# Mutating a Minibinder Against a MerR Family Regulator

A helical tyrosine, surrounded by polar and charged side chains, marks the site on the target, a mercuric resistance operon regulatory protein of the MerR family of transcriptional regulators. Its partner is a minibinder of 68 residues. All structures and outcomes described here come from computation, not from experiment.

Target sequence: MFAIGEASKRSGVSIETIRYYEREGIVQKPARAENGRRSYSEAEIGQLRFIKRCRDLGFTIKDAKALLNFGGQTDASCKIAHDMSKAHLEIVREKIANLKRLERALEELMSNCASGTIQCPMLDQLHAD

Starting binder sequence: GPLDSALFRRYLQIVARNARSDDDVVRLALEAERFVLRETGDEELARRFARNLVEEADRGTLRFFLRQ

In the starting model, binder Val26 and Val54 rest against that tyrosine, target Tyr20, and binder Asp23 hydrogen bonds to target Ser14 and Thr17. Salt bridges join binder Asp22 and Asp58 to target Arg55, binder Glu33 to target Arg23, and binder Arg47 and Arg51 to target Glu24. Each round mutates the parent sequence, the best design so far, and is judged against it.

(1) Provided Val26Ile, Leu30Asp and Leu62Glu are present, the binder's hold is predicted to loosen. In the parent, Val26 lies against target Thr17 and Tyr20, Leu30 grazes target Glu16, Tyr20 and Arg23, and Leu62 grazes target Asn98. The variant cannot be placed reliably, so repulsion between Asp30 and target Glu16 is only a possible cause. The parent sequence stands.

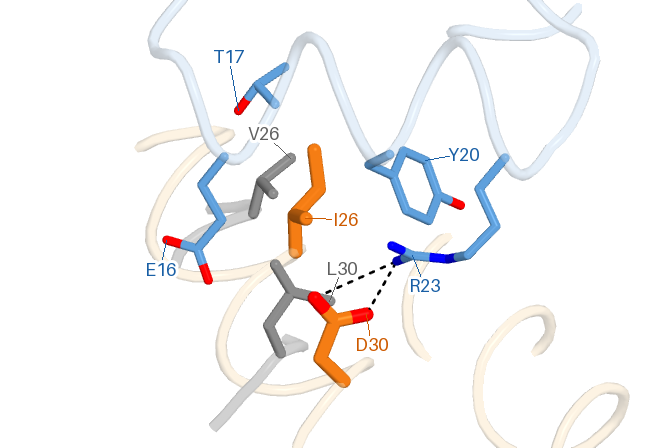
Val26Ile and Leu30Asp, with old side chains gray and new ones orange, beside target Glu16, Thr17, Tyr20 and Arg23 in blue. Each close-up shows one of several predicted models, with close polar atoms joined by dashes; a bond that most other predictions lack is treated as absent in the text.

(2) Predicted binding with Asp4Ala, Phe8Tyr and Glu33Pro worsens greatly, and the mutations are dropped. Of the original residues, only Glu33 has a steady partner, target Arg23. Proline cannot form that salt bridge and may distort the binder's second helix, although no trustworthy complex emerges to show it.

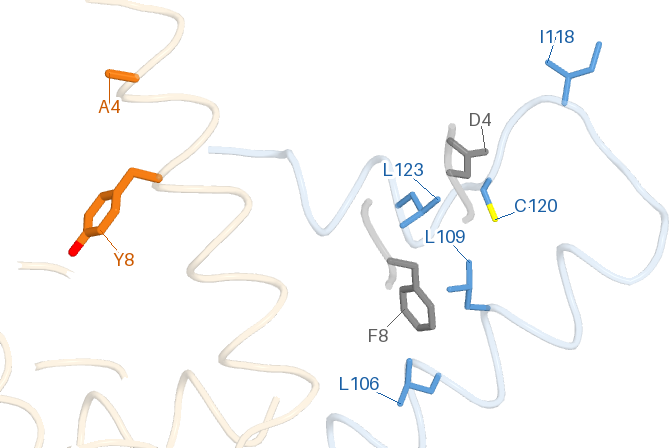
Phe8Tyr and Asp4Ala, overlaid on the parent pose, with target Leu106, Leu109, Ile118, Cys120 and Leu123.

(3) For the Asp23Trp, Arg47Asp and Phe65Val variant, the modelled interface binds far worse, and its geometry is unresolved. Tryptophan probably forfeits the hydrogen bonds to target Ser14 and Thr17, Asp47 would face target Glu24 with a like charge, and valine may fall short of target Leu102, which Phe65 reaches. None is kept.

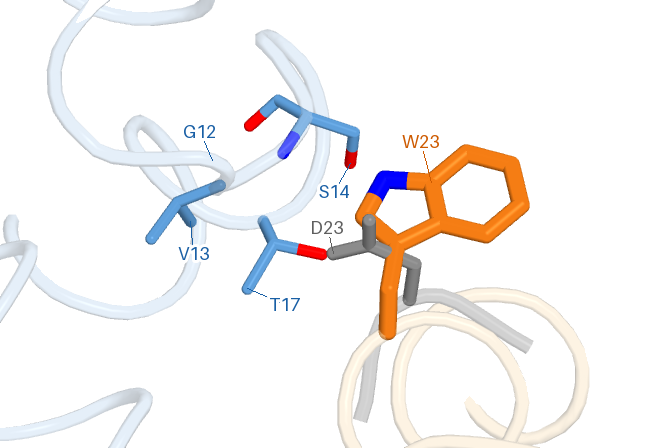
Asp23Trp, overlaid on the parent pose, with target Gly12, Val13, Ser14 and Thr17.

(4) A check of Phe8Leu, Asp23Pro and Arg47Ala flags predicted affinity as sharply down, leaving the parent sequence unchanged. The new contacts are uncertain, but proline lacks the carboxylate that engages target Ser14 and Thr17, and alanine cannot pair with target Glu24. Binder Phe8 has no regular contact to lose.

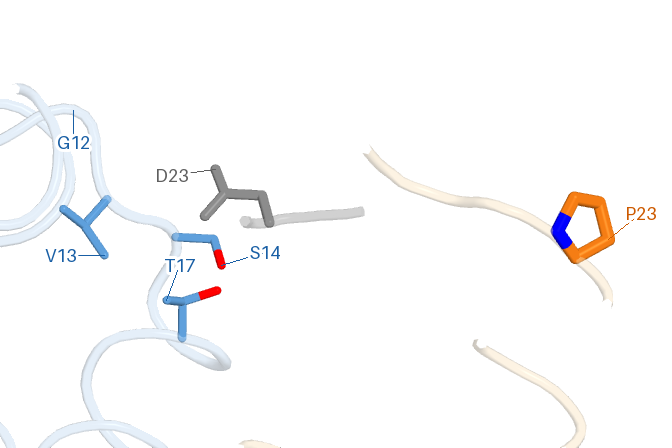
Asp23Pro, overlaid on the parent pose, with target Gly12, Val13, Ser14 and Thr17.

(5) With Asp23Ser, Arg34Leu and Phe65Trp present, the hold is expected to loosen. The variant has no dependable placement and is set aside. Serine, short and neutral, may replace only part of the hydrogen bonding to target Ser14 and Thr17. The other mutations remove a positive charge near target Glu16 and enlarge the ring that meets target Leu102.

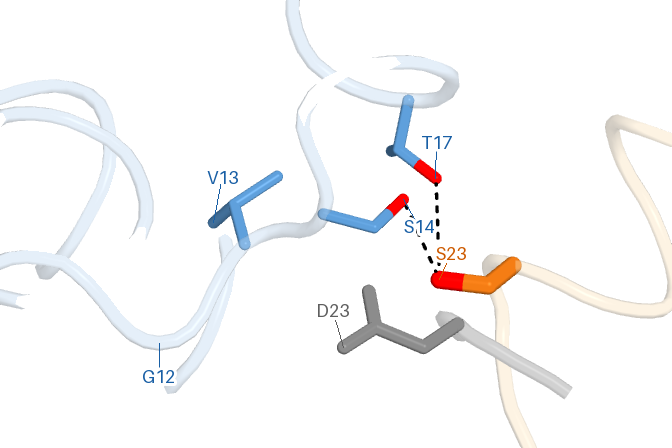
Asp23Ser with target Gly12, Val13, Ser14 and Thr17.

(6) Computed binding with Phe8His, Tyr11Gln and Glu33Thr worsens markedly, with no clear bound arrangement, and the parent remains. Threonine gives up the salt bridge to target Arg23. The two aromatic residues of the binder's first helix have no lasting target contact, so any effect of replacing them may act through the fold.

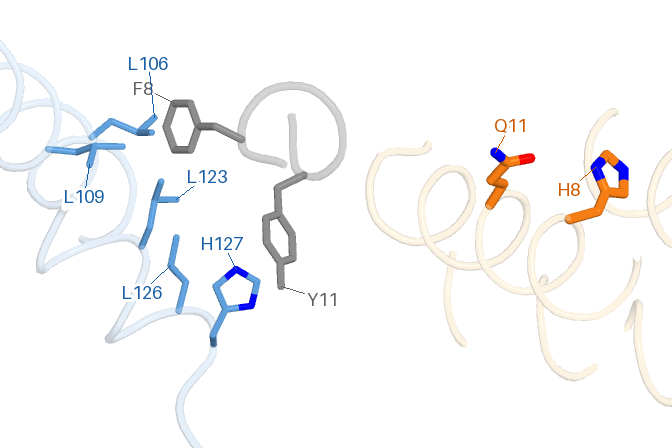
Phe8His and Tyr11Gln, overlaid on the parent pose, with target Leu106, Leu109, Leu123, Leu126 and His127.

(7) For the Asp23Glu, Glu33Leu and Val54Ala variant, the interface is predicted to bind far worse, and nothing carries forward. Glutamate may be too long for the hydrogen bonds at target Ser14, leucine offers target Arg23 no charge, and alanine offers target Tyr20 less surface. Without a reliable structure, these remain inferences.

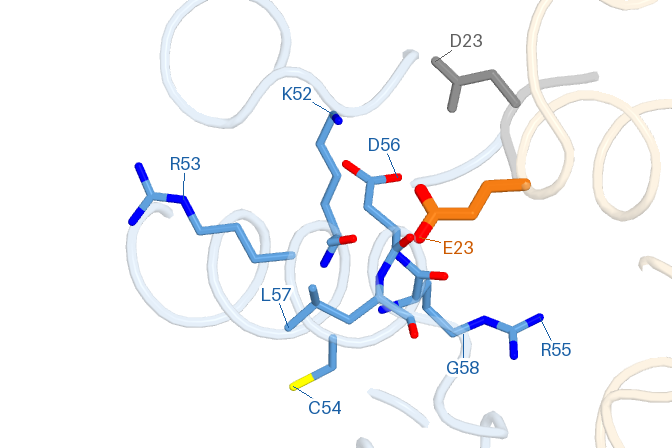
Asp23Glu, overlaid on the parent pose, with the target stretch from Lys52 to Gly58.

(8) The combination Asp23Ser, Glu33Gln and Arg47Asn registers a steep fall in predicted affinity and is discarded. Its docking is uncertain. All three replacements are polar but neutral, which suggests that polarity alone cannot stand in for the set of charges facing target Ser14, Arg23 and Glu24.

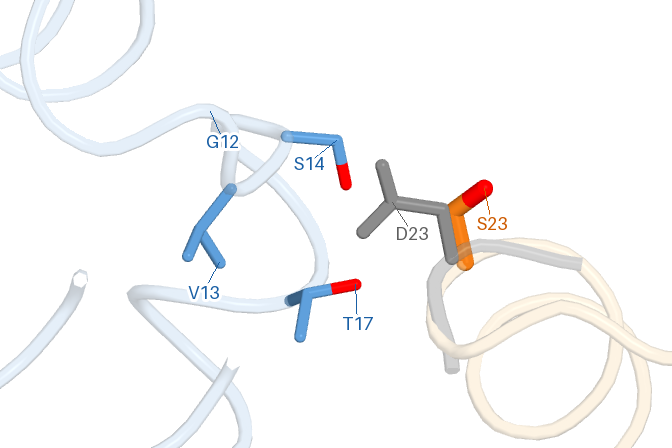
Asp23Ser, overlaid on the parent pose, with target Gly12, Val13, Ser14 and Thr17.

(9) Provided Ser21Glu, Arg47Trp and Asp58Trp are present, the modelled hold loosens, so the parent sequence is retained. Binder Ser21 has no steady partner, whereas Arg47 and Asp58 pair with target Glu24 and Arg55. The tryptophans cannot be located with confidence, but neither can sustain a salt bridge.

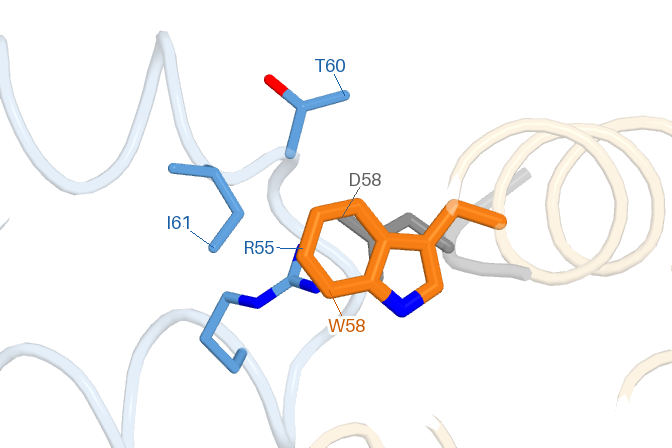
Asp58Trp, overlaid on the parent pose, with target Arg55, Thr60 and Ile61.

(10) Predicted binding with Asp23Asn, Arg27Met and Arg34Met worsens, and the poorly defined variant is not kept. Asparagine preserves the shape of aspartate but may accept weaker hydrogen bonds from target Ser14 and Thr17. Both arginines only brush target Glu16, yet losing them could reduce electrostatic attraction.

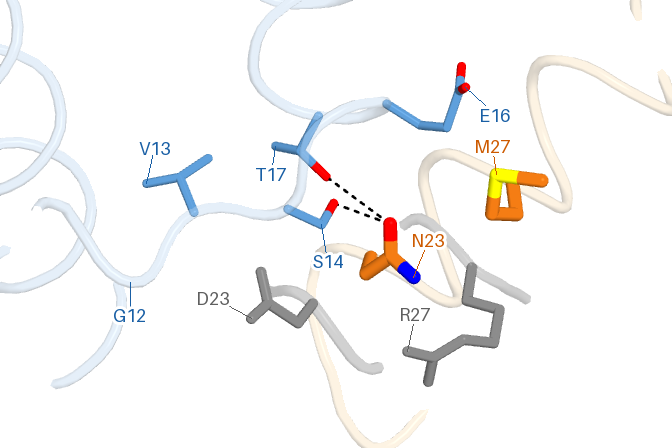
Asp23Asn and Arg27Met with target Gly12, Val13, Ser14, Glu16 and Thr17.

(11) For the Asp4His, Arg27Val and Glu33Leu variant, the computed interface binds far worse, with no settled orientation, and the parent stays. Binder Asp4 has no regular contact and Arg27 only skims target Glu16. The lost bridge from Glu33 to target Arg23 is therefore a plausible cause, though not an isolated one.

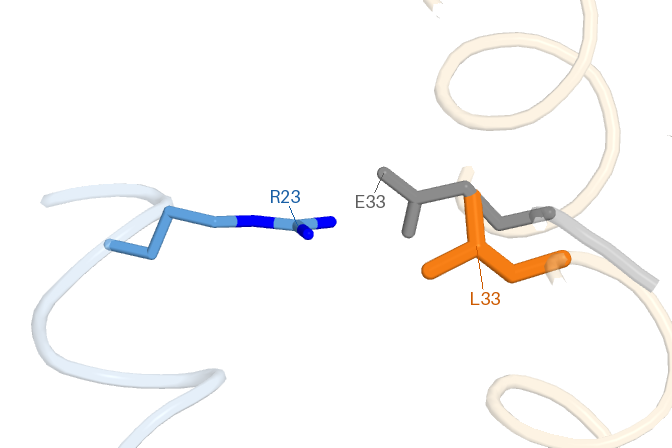
Glu33Leu, overlaid on the parent pose, with target Arg23.

(12) A check of Tyr11Ala, Asp23Asn and Glu33Asp flags predicted affinity as down, and the set is dropped. No firm model results. Asp33 keeps a negative charge for target Arg23 on a shorter arm, while Asn23 removes the charge at target Ser14 and Thr17. Losing binder Tyr11 could matter indirectly.

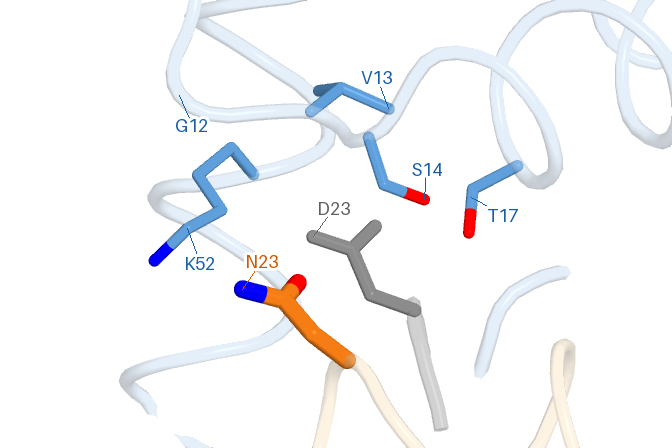
Asp23Asn with target Gly12, Val13, Ser14, Thr17 and Lys52.

(13) With Glu33Met, Arg47Leu and Val54Thr present, the hold is expected to loosen greatly, and the parent sequence persists. The bound geometry is doubtful, but the chemistry suggests a double mismatch. Nonpolar side chains replace the partners of target Arg23 and Glu24, while a hydroxyl enters the nonpolar contact with target Tyr20.

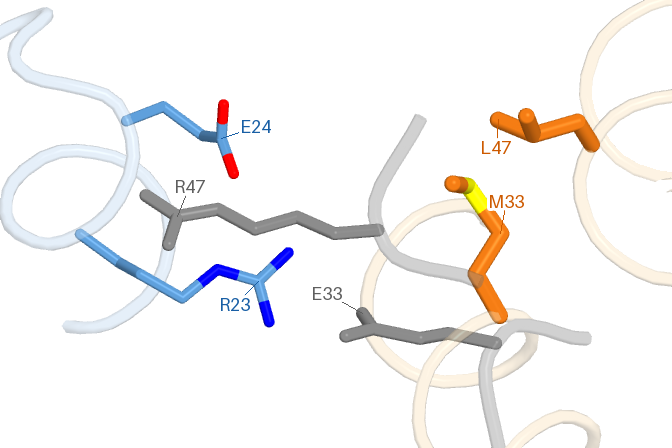
Arg47Leu and Glu33Met, overlaid on the parent pose, with target Arg23 and Glu24.

(14) Predicted binding with Val15Ile, Val26Ile and Leu62Pro improves, and this variant becomes the parent sequence. Ile26 meets target Thr17 and Tyr20 as valine does, Ile15 makes no steady contact, and Pro62 gives up a faint touch on target Asn98. The binder also shifts on the target, so the gain cannot be assigned to one mutation. Since Val26Ile is tolerated here, its companions in round 1 are the likelier cause of that loss.

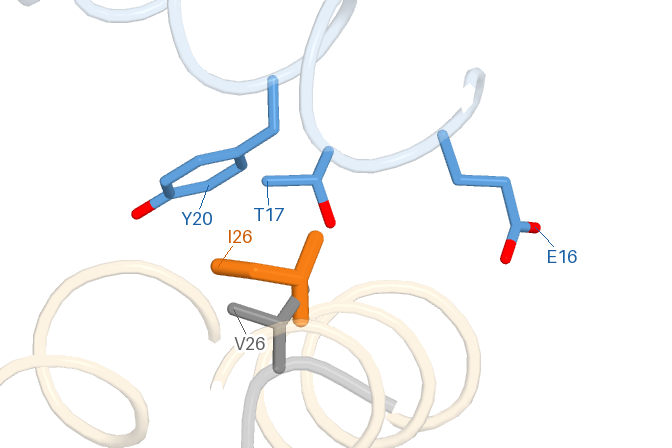
Val26Ile with target Glu16, Thr17 and Tyr20.

(15) For the Ile26Glu, Asp58Arg and Gln68Glu variant, the modelled interface binds far worse and cannot be resolved, so none is adopted. In the current parent, Asp58 bridges to target Arg55, lies against target Thr60 and hydrogen bonds to the backbone of target Ile61. Arginine reverses that charge, and Glu26 would press a carboxylate against target Tyr20. Binder Gln68 has no lasting contact.

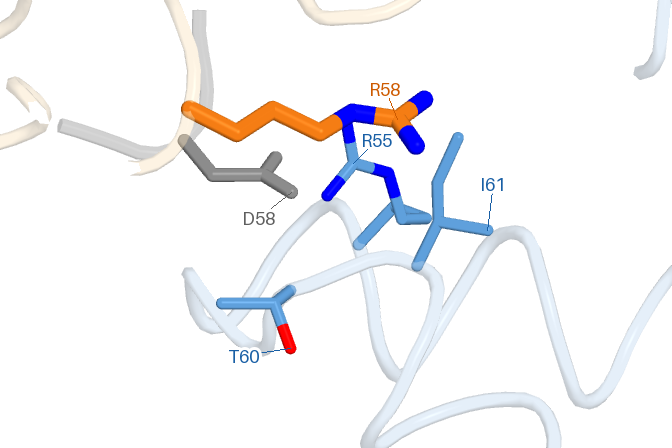
Asp58Arg, overlaid on the parent pose, with target Arg55, Thr60 and Ile61.

(16) The combination Ile26Thr, Phe65Leu and Leu66Gln registers a large rise in predicted affinity and becomes the parent sequence. Threonine, branched like isoleucine, stays against target Thr17 and Tyr20. Leu65 settles on target Lys95, whereas Phe65 only grazes target Leu99, and position 66 has no steady partner before or after. Binder Asp22 loses its hydrogen bond to target Tyr21. These contacts do not readily explain so large a gain.

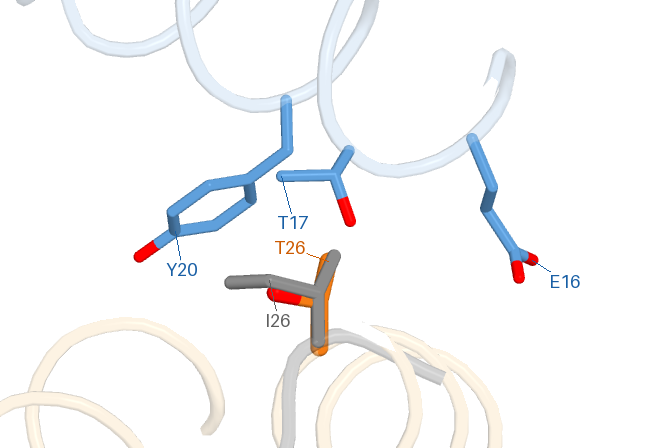
Ile26Thr with target Glu16, Thr17 and Tyr20.

(17) Provided Arg47Trp, Val54Met and Pro62Trp are present, the predicted hold loosens greatly, and the parent is retained. Arg47 sits against the like charge of target Arg23, while Trp47 contacts target Tyr20, Arg23 and Glu24, hydrogen bonding to the last. Met54 still meets target Tyr20, but Trp62 loses the contact that Pro62 has acquired with target Lys95. The binder shifts, and its Thr26 trades packing against target Thr17 for a hydrogen bond to it and contact with target Glu16. The added bulk may displace the helices despite creating new contacts.

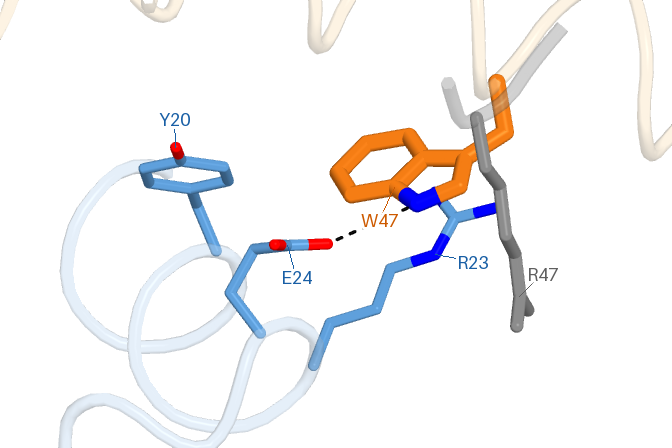
Arg47Trp with target Tyr20, Arg23 and Glu24.

(18) Computed binding with Thr26Ile, Pro62Asn and Leu65Phe improves, and all three enter the parent sequence. Ile26 keeps the contacts with target Thr17 and Tyr20, positions 62 and 65 both release target Lys95, and binder Asp22 approaches the like charge of target Asp56. The contacts do not account for the gain, although removing a helical proline could help the fold.

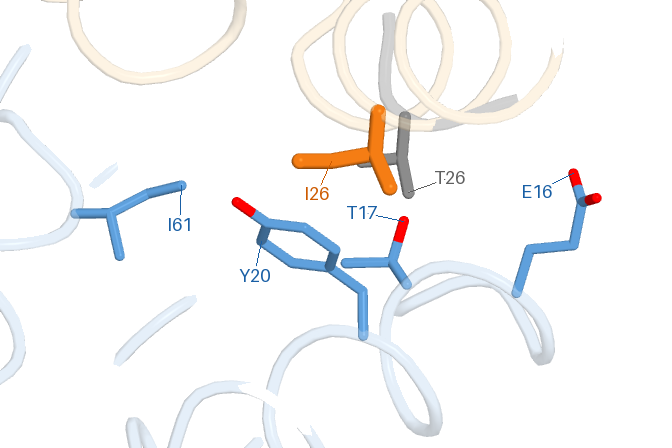
Thr26Ile with target Glu16, Thr17, Tyr20 and Ile61.

(19) For the Asp23His, Ile26Gly and Arg27Gln variant, the interface is predicted to bind far worse, and the parent stands. No credible complex is obtained. Glycine removes the side chain lying on target Thr17 and Tyr20 and may weaken the helix, histidine probably disrupts hydrogen bonding at target Ser14, and glutamine removes a charge near target Glu16.

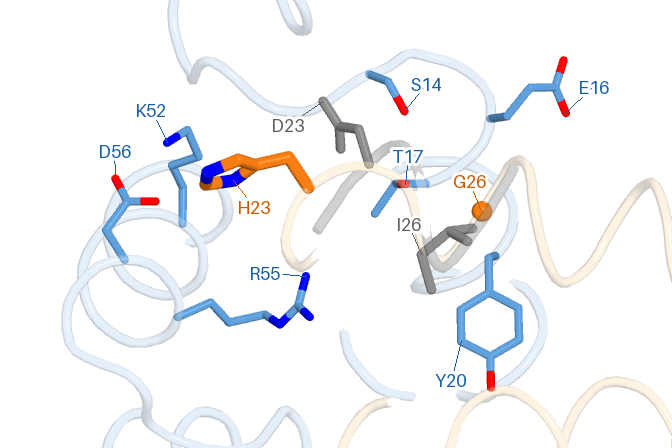
Asp23His and Ile26Gly with target Ser14, Glu16, Thr17, Tyr20, Lys52, Arg55 and Asp56.

The best design overall is that of round 18: GPLDSALFRRYLQIIARNARSDDDVIRLALEAERFVLRETGDEELARRFARNLVEEADRGTNRFFQRQ

It carries Val15Ile, Val26Ile, Leu62Asn and Leu66Gln, has a confidently modelled interface, and is predicted to bind far better than the start. It differs from the round 14 design only by Pro62Asn and Leu66Gln, so the progress since then traces to two residues that end with no steady target contact.

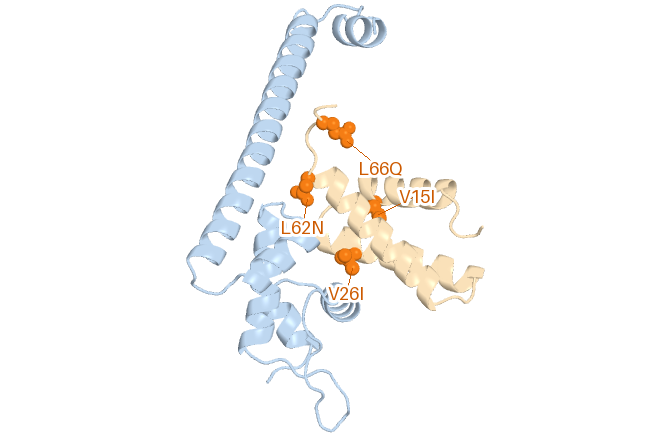
The final complex, with the target pale blue, the binder pale orange and side chains that differ from the start as orange spheres.

The predictions favor compact, branched side chains over target Tyr20, with valine at binder position 54 and isoleucine at 26, where threonine is also accommodated. Around them, they favor aspartate at 23 for target Ser14 and Thr17, glutamate at 33 for target Arg23, and aspartate at 58 for target Arg55 and the backbone of target Ile61. Binder Asp22, Arg34 and Arg51 add salt bridges to target Arg55, Glu16 and Glu24 respectively, while binder Leu30 and Arg47 lie against target Glu16 and Arg23. Polar, neutral residues at 62 and 66 are favored as a pair.

The predictions disfavor an acid or glycine at binder position 26, an acid at 30, and tryptophans added at the interface. Every variant that replaces binder Asp23, Glu33, Arg47, Val54 or Asp58 is computed to bind worse, and every one that removes the charge at 33 far worse. Because the mutations come in threes, these are recurring associations rather than isolated effects.